Target, a carrier domain-containing protein from Yersiniaceae: MALLSLDALTEIIRHYFISSDKSLPEAFNVDTDLFSSGLLDSLNTVEFVIYLEETLNKEIHIGDFSISAIKNINSVYDSYILEQAEG

Starting antibody Fv: VH: QVQLVQSGAEVKKPGSSVKVSCKASGYISTVTTTHWVRQAPGQGLEWIGYIVTTVGFTEYNQNFKDKATITADESTNTAYMELSSLRSEDTAFYFCARVDFDSEYWGQGTTVTVSS VL: DIQLTQSPSSLSASVGDRVTMSCKSSQSDKNKKRAKRQVAWYQQKPGKAPKLLIYWTSKRASGVPSRFSGSGSGTDFTLTISSLQPEDIATYYCHQNYYGHTFGGGTKLEIK

Modelled complex:
């Protein structure tokens, strides 16, 4: 329905962290800061980006990668779903 | 190219149930969503719900929470929608759609007719 | 709960005409960036499944002719066909996926 929704992306990412034995904040939502919440750190960020590439069936150029693009689910959606308009 | 083929037309009695299938062929990305949409004769489109494949998460339109159950079988690339407690107002065309970040594919539709 | 109100419910035009139809949302996304990209448009021909024409308010789906364009922001969105062709006879639905999923009631386009 009008391509992948923000709600669907949220559940995909929620599942990733639960499957990684992470404890989600009680108010986990699209604005949750993935770094300050402890879900992401310098050690697992590359794994998360690889997961996004596989899940979205989309190459994310590591050279153009930005921590701000994965700060929260809104940023992931805006950076990798909405702003990846070509053609 | 992905193609979606839905199961054939169904004629059902009130109070019974029906299970419509939606089989995908061709290349399919690892994670997609499959949506179900209905259209009563001469009426508009109504969203029923979706499933996120591989994750198994489902979400439903509130009007369908007690009516529809959406499932998927990844080994056969098939999604299912079961409608329970059928009533005459459930008579409609039912479509499936597979959706990823840049592509959307629709099935041909399945007619479900509920009559006594 | 988001409602999408389409107008007009039906529209009659001649080949070559510029055609415009409207979709109004009962709410707008609080995020201004997403609010500009809130709506999609579907084309449905009789006896066929819907086809995605426009997503993110103004982005044409693959293979959609350039005569189709979308615009809008806030709660008001528009689909435009710059030069109507015979094959554009269809019912057009707007759709949002900002809060759940909602279709508008449709605009039926006919040739005079």
């Amino acid at each position: 329905m009008a391509l992948l929704s923000l709600d669907a992306l949220t559940e995909i990412i929620r599942h990733y962290f639960i499957s990684s034995d992470k404890s989600l904040p009680e108010a986990f939502n699209v604005d949750t800061d993935l770094f300050s919440s402890g879900l992401l750190d310098s050690l697992n960020t590359v794994e998360f980006v690889i997961y996004l590439e596989e899940t979205l069936n989309k190459e994310i150029h590591i050279g153009d990668f930005s921590i701000s693009a994965i700060k929260n689910i809104n940023s992931v959606y805006d950076s990798y779903i909405l702003e990846q308009a070509e053609g | 190219q992905v193609q979606l083929v839905q199961s054939g037309a169904e004629v059902k009695k009130p109070g019974s149930s029906v299970k419509v299938s939606c089989k995908a062929s061709g290349y399919i990305s690892t994670v997609t969503t499959t949506h179900w949409v209905r259209q009563a004769p001469g009426q508009g489109l109504e969203w029923i719900g979706y499933i996120v494949t591989t994750v198994g998460f489902t979400e439903y339109n509130q009007n369908f929470k007690d009516k529809a159950t959406i499932t998927a079988d990844e080994s056969t690339n098939t999604a299912y929608m079961e409608l329970s407690s059928l009533r005459s107002e459930d008579t409609a065309f039912y479509f499936c759609a597979r959706v990823d970040f840049d592509s959307e594919y629709w099935g041909q539709g399945t007619t479900v007719t509920v009559s006594s | 709960d988001i409602q999408l109100t389409q107008s007009p419910s039906s529209l009659s035009a001649s080949v070559g005409d510029r055609v415009t139809m409207s979709c109004k949302s009962s709410q707008s996304d609080k995020n201004k960036k997403r609010a500009k990209r809130q709506v999609a448009w579907y084309q449905q021909k009789p006896g066929k499944a819907p086809k995605l024409l426009i997503y993110w308010t103004s982005k044409r789906a693959s293979g959609v002719p350039s005569r189709f364009s979308g615009s809008g922001s806030g709660t008001d969105f528009t689909l435009t066909i710059s030069s109507l062709q015979p094959e554009d006879i269809a019912t057009y639905y707007c759709h949002q996926n900002y809060y759940g999923h909602t279709f508008g009631g449709g605009t039926k386009l006919e040739i005079k």

The site centers on the target's N-terminal segment, M1 to S5, which lies between the antibody's heavy chain (HC) and light chain (LC). On one side, HC loops meet the helical residues A8, E11, I12 and H15 and the stretch from T55 to K58. On the other, LC loops meet the C-terminal helix, including Y77, I81, L82 and A85.

Antibody residues always carry HC or LC and are numbered sequentially along each chain; residues without a prefix belong to the target. All structures and binding effects described here are computed rather than measured. Each candidate is made from, and compared with, the best design so far, called the incumbent.

## Candidate 1: HC 101 and LC 56

The replacements are HC F101→I + LC W56→D. The phenylalanine, in CDR-H3, rests against L56 and K58, while the tryptophan, in CDR-L2, covers I81 and A85.

The calculation disfavors the pair. It yields no reliable bound structure, so new contacts cannot be read. Removing both aromatic groups, and putting a charge beside nonpolar residues, probably costs hydrophobic packing.

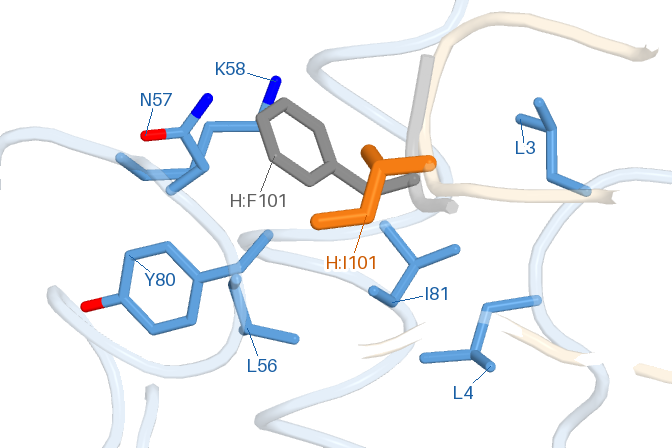
HC F101→I near target L56, K58 and I81, with the old side chain in gray, the new one in orange and target residues in blue. Here and below, any dashes link polar atoms that lie close in one sampled model; the text follows the consensus of the predictions, so the two can differ.

## Candidate 2: HC 52 and HC 101

In HC V52→A + HC F101→H, the CDR-H2 valine being replaced grazes A8 and I12, and the phenylalanine again starts from L56 and K58.

Computed binding goes down sharply, and the binding mode is uncertain. Alanine shortens a nonpolar side chain, and histidine offers a smaller, more polar ring. Either could weaken the packing.

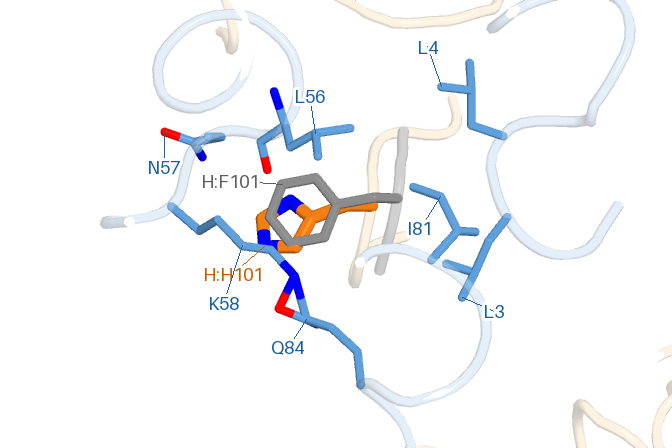
HC F101→H with target L3, L4, L56, K58 and I81.

## Candidate 3: HC 29 and HC 104

Next comes HC S29→T + HC E104→W. The CDR-H1 serine has no persistent target contact, whereas the CDR-H3 glutamate hydrogen-bonds to the backbone of A2.

This is a much poorer predicted binder, which the model cannot place with confidence. The tryptophan is the likelier cause, since a bulky indole cannot accept a backbone hydrogen bond as a carboxylate does, but it is not tested alone.

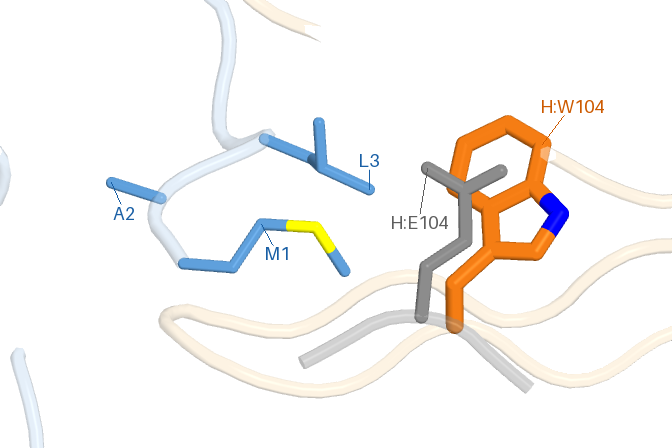
HC E104→W beside target M1, A2 and L3.

## Candidate 4: LC 37 and LC 59

LC R37→K + LC K59→R exchanges basic side chains. The CDR-L1 arginine lies against L82, and the CDR-L2 lysine against A85.

Predicted binding is essentially unchanged, and the starting design remains the incumbent. Both contacts survive, and LC R59 adds a hydrogen bond to the A85 backbone. Keeping charge and a long aliphatic stem appears sufficient here; the extra bond brings no evident net gain.

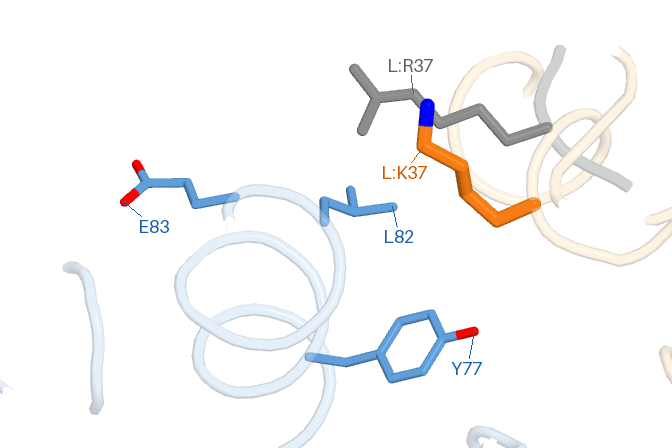
LC R37→K near target Y77, L82 and E83.

## Candidate 5: HC 35 and HC 101

HC H35→I + HC F101→Q alters the CDR-H1 histidine that contacts M1, together with the phenylalanine on L56 and K58.

The predicted effect is strongly negative, leaving no dependable model of the complex. Glutamine is a polar substitute for a hydrophobic ring, and branched isoleucine may distort the pocket around M1. Their contributions cannot be separated.

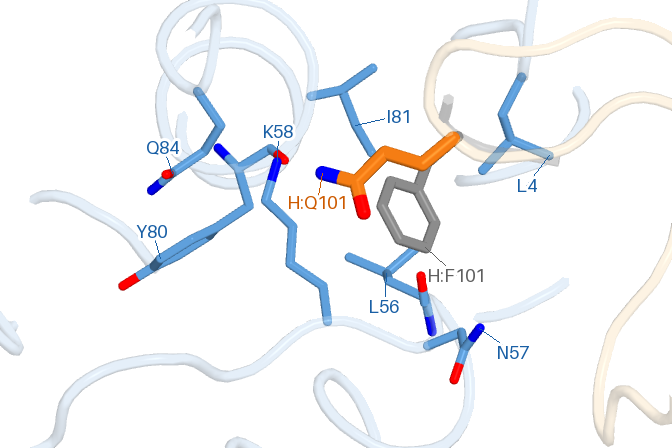
HC F101→Q laid onto the earlier design's pose, near target L4, L56, K58 and I81.

## Candidate 6: HC 33 and HC 102

The replacements are HC T33→A + HC D102→Y. The CDR-H1 threonine brushes L4 and A8, and the CDR-H3 aspartate makes only slight contact with L3.

The pair is predicted to bind better and becomes the incumbent. HC A33 keeps a light touch on L4. HC Y102 hydrogen-bonds to the L56 backbone and to Q84, against which it also packs. Nearby, HC V99 gains contact with L4, HC F101 reaches L9, and HC E104 bonds to the L3 backbone. Tyrosine's reach and its mix of ring and hydroxyl plausibly help seat the loop, although the smaller alanine may also make room.

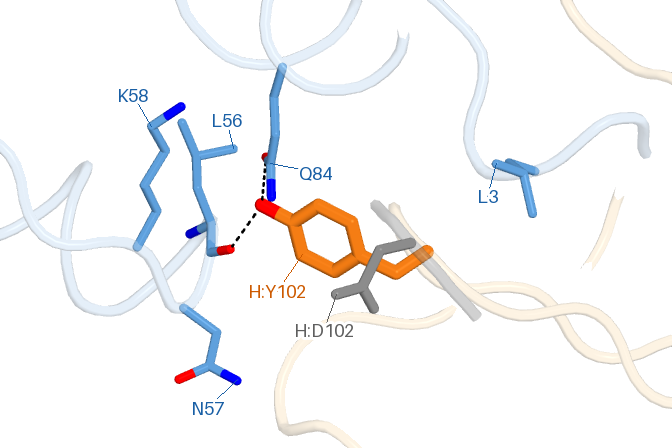
HC D102→Y with target L3, L56, K58 and Q84.

## Candidate 7: HC 54 and LC 101

In HC T54→Y + LC H101→S, the CDR-H2 threonine has no lasting target contact, and the CDR-L3 histidine lightly touches M1 and S5.

Computed binding goes down. HC Y54 only skims H15 and Y51, and LC S101 retains just a faint contact with M1. HC E104 loses its bond to L3, and LC N97 its packing against S5. The grip on the N-terminal segment seems to loosen, with little in return from the tyrosine.

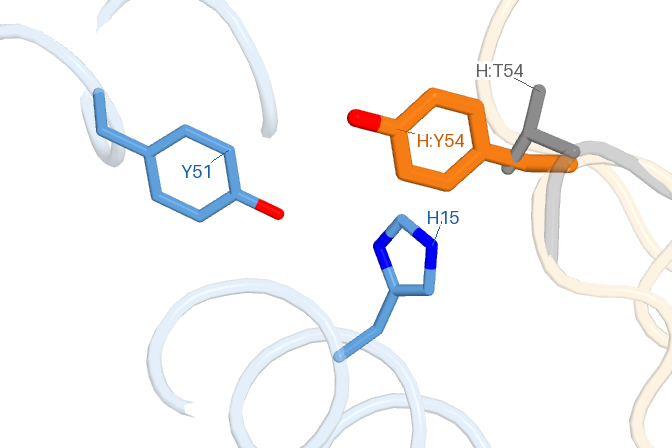
HC T54→Y near target H15 and Y51.

## Candidate 8: HC 55

HC V55→L lengthens a CDR-H2 side chain that sits against H15.

The replacement is disfavored by the calculation. Leucine keeps H15 and also reaches I12, so the contacts do not explain the result. The compact, β-branched valine may simply suit the loop better.

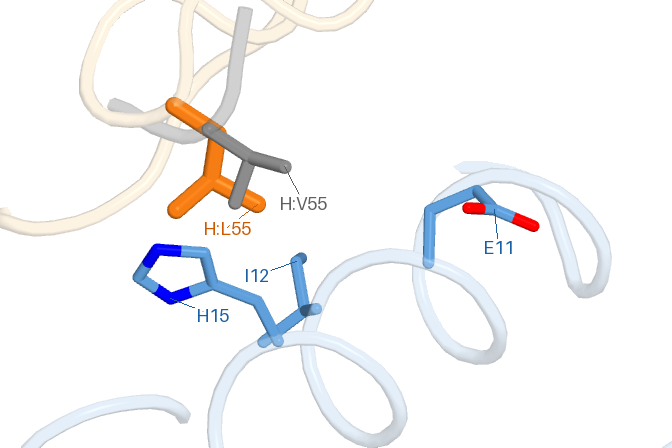
HC V55→L with target E11, I12 and H15.

## Candidate 9: HC 102 and LC 55

HC Y102→P + LC Y55→F changes the tyrosine bonded to L56 and Q84, along with a framework tyrosine resting on L3.

The candidate is predicted to bind far worse, and its position on the target is unresolved. Proline cannot reproduce the tyrosine's hydrogen bonds and may reshape CDR-H3. That looks more disruptive than removing the LC hydroxyl, though neither replacement is isolated.

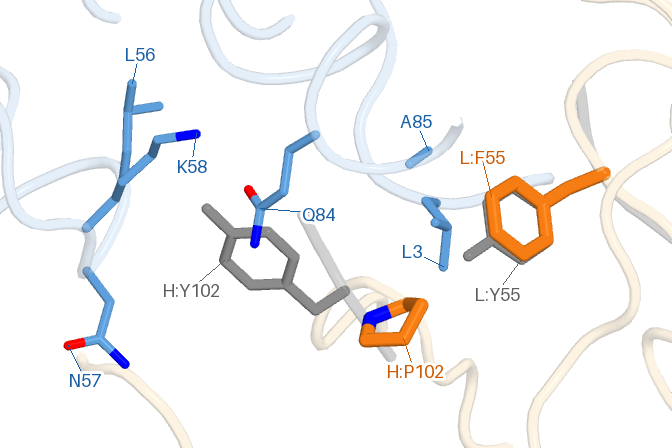
HC Y102→P + LC Y55→F laid onto the earlier design's pose, with target L3, L56 and Q84.

## Candidate 10: HC 100

HC D100→N removes a charge from a CDR-H3 residue whose backbone hydrogen-bonds to that of L4.

The predicted effect is neutral, and the incumbent stays. The backbone bond persists, as expected for an interaction that does not use the side chain. LC R34 loses a hydrogen bond to N74 without apparent cost.

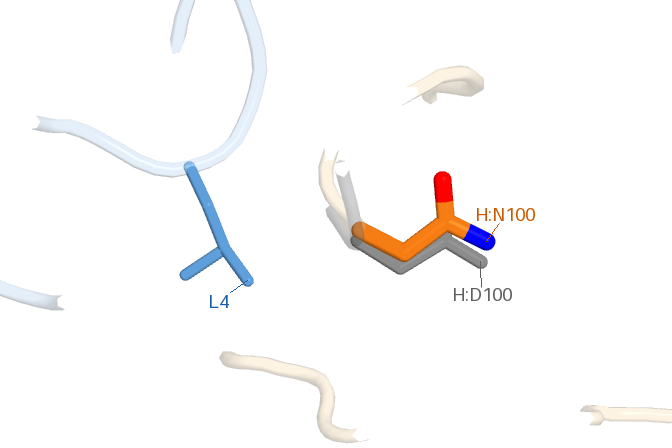
HC D100→N beside target L4.

## Candidate 11: HC 30 and HC 52

The replacements are HC T30→P + HC V52→I. The CDR-H1 threonine grazes E54, and the valine by now packs against A8 and I12.

The calculation favors this pair, which is carried forward. Both new residues keep the same partners, so the contacts give no clear reason. Isoleucine may fill the space over the helix more fully, and proline may stiffen CDR-H1.

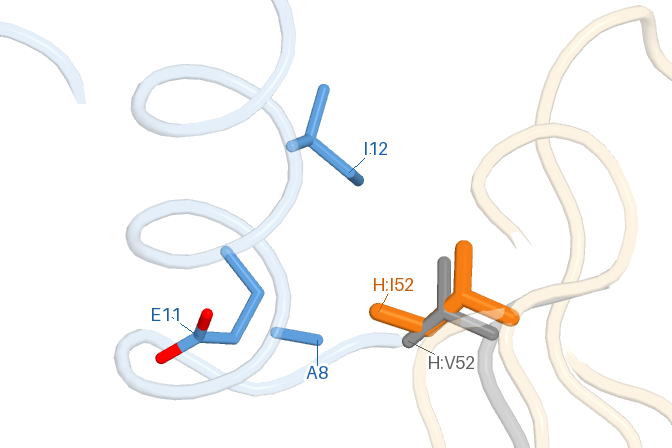
HC V52→I with target A8, E11 and I12.

## Candidate 12: HC 30 and HC 101

HC P30→A + HC F101→I replaces the proline at the edge of E54 and the phenylalanine, now nestled among L4, L9, L56 and I81.

The result is a poorer predicted binder. HC A30 brushes I12 and T55, while HC I101 keeps its other partners but no longer reaches L9. HC Y102 gains packing against Q84, yet contact is lost between HC V55 and I12, HC V99 and L4, and LC R34 and L6. Isoleucine probably underfills the hydrophobic hollow, and losing the proline may add to the cost.

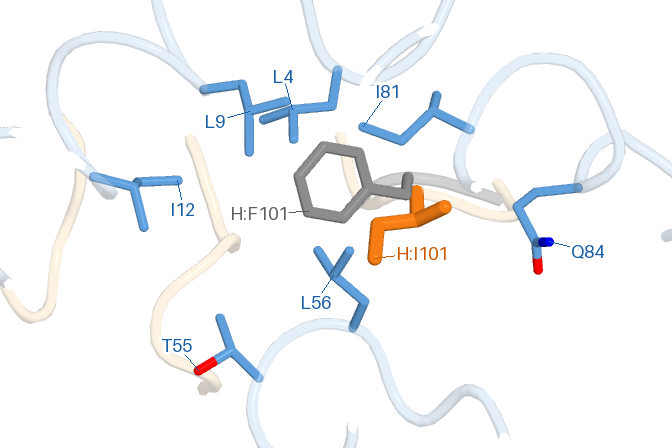
HC F101→I among target L4, L9, L56 and I81.

## Candidate 13: HC 54

HC T54→Y is now tried alone. The threonine still has no consistent partner on the target.

Its predicted effect is negative. The tyrosine packs against I12 and hydrogen-bonds to Y51, and HC Y102 gains packing on Q84. However, HC V55 loses I12 and LC H101 loses M1. As in candidate 7, contacts elsewhere give way, suggesting that the large ring disturbs the existing fit.

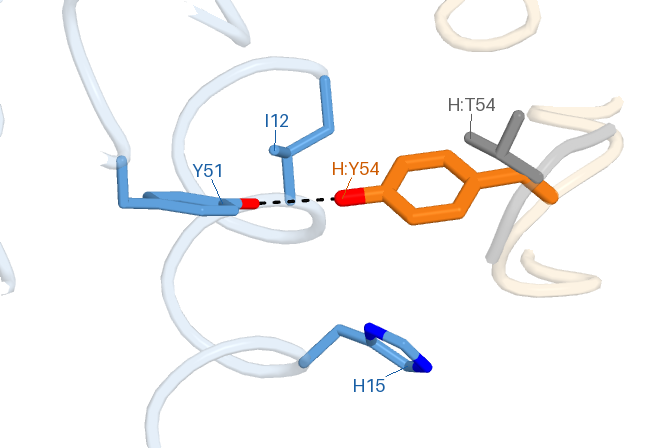
HC T54→Y with target I12, H15 and Y51.

## Candidate 14: HC 55 and LC 59

In HC V55→L + LC K59→R, the valine contacts both I12 and H15, and the lysine just reaches E86.

Computed binding goes down. Leucine keeps the valine's partners, and arginine only skims Q84 and E86. The contacts show no cause, but leucine is the likelier one, since it is also disfavored alone and the arginine belongs to an earlier neutral pair.

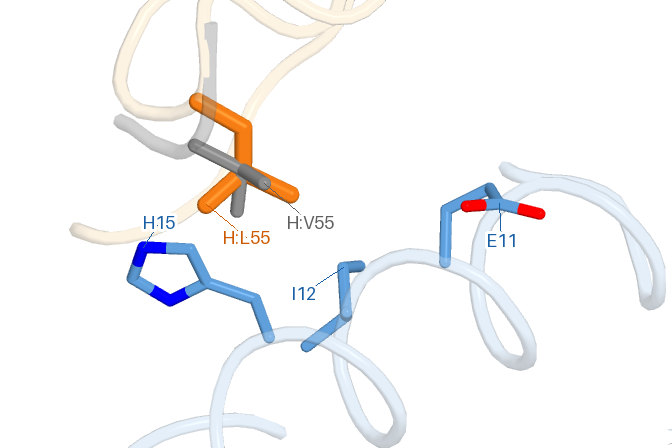
HC V55→L beside target E11, I12 and H15.

## Candidate 15: LC 33

LC K33→N replaces a CDR-L1 lysine that forms a salt bridge with E83 in the starting model but has no steady partner in the incumbent.

This candidate is a better predicted binder and takes over as incumbent. The asparagine lightly touches N74 and D78, and LC R37 gains packing against Y77. A shorter, neutral side chain may let this lysine- and arginine-rich loop settle closer to the helix.

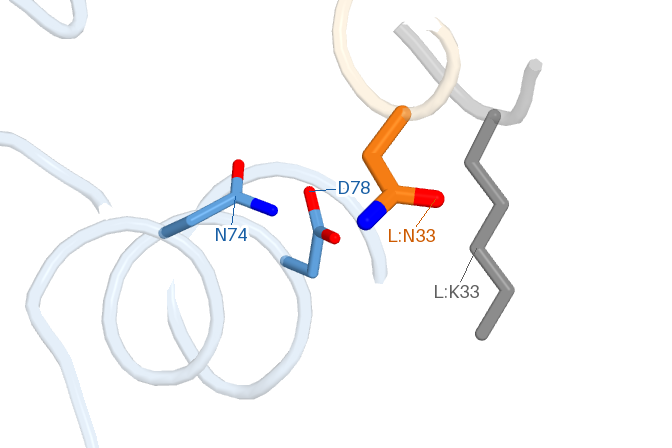
LC K33→N near target N74 and D78.

## The resulting design

Candidate 15 is the best overall. It carries HC T30→P + HC T33→A + HC V52→I + HC D102→Y + LC K33→N and is predicted to bind far better than the starting design, with a confidently modelled interface.

Final sequence: VH: QVQLVQSGAEVKKPGSSVKVSCKASGYISPVTATHWVRQAPGQGLEWIGYIITTVGFTEYNQNFKDKATITADESTNTAYMELSSLRSEDTAFYFCARVDFYSEYWGQGTTVTVSS VL: DIQLTQSPSSLSASVGDRVTMSCKSSQSDKNKNRAKRQVAWYQQKPGKAPKLLIYWTSKRASGVPSRFSGSGSGTDFTLTISSLQPEDIATYYCHQNYYGHTFGGGTKLEIK

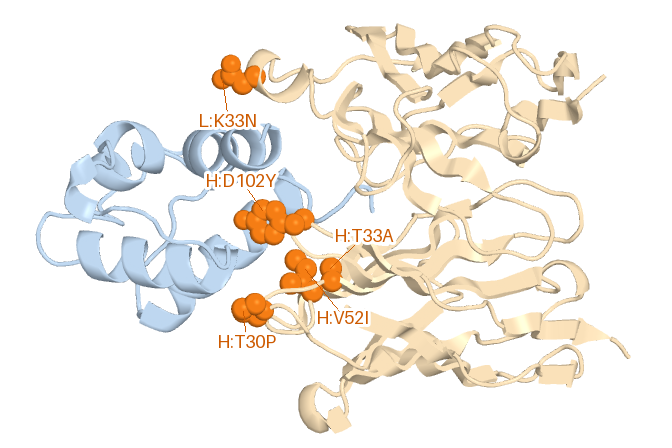
The final complex, with the target in pale blue, the antibody in pale orange and side chains that differ from the start as orange spheres.

## What the target wants

The predictions favor enclosing the target's N-terminal segment between both chains. M1 sits among HC H35, HC V37, HC W106, LC H95 and LC F103, while HC V99 covers L3 and L4. The segment's backbone takes hydrogen bonds from partners including HC E104, LC Y42 and the main chain at HC 100, where aspartate or asparagine serves.

They also favor aromatic side chains between the target's helices: HC F101 against L4, L9, L56, Y77 and I81, HC Y102 bonded to the L56 backbone, and LC W56 along the C-terminal helix. Every candidate that replaces one of these is predicted to bind worse, though always with another replacement present.

Over A8, I12 and H15, the model prefers β-branched nonpolar residues, isoleucine at HC 52 and valine at HC 55. In CDR-L1 it prefers neutral asparagine to lysine at LC 33, while LC R34 and LC R37 form salt bridges with D7 and D78.

The calculations argue against tyrosine at HC 54 and leucine at HC 55. Less directly, they warn against smaller or polar residues at HC 101, proline at HC 102 and tryptophan at HC 104. On this surface, an added contact does not by itself raise predicted binding.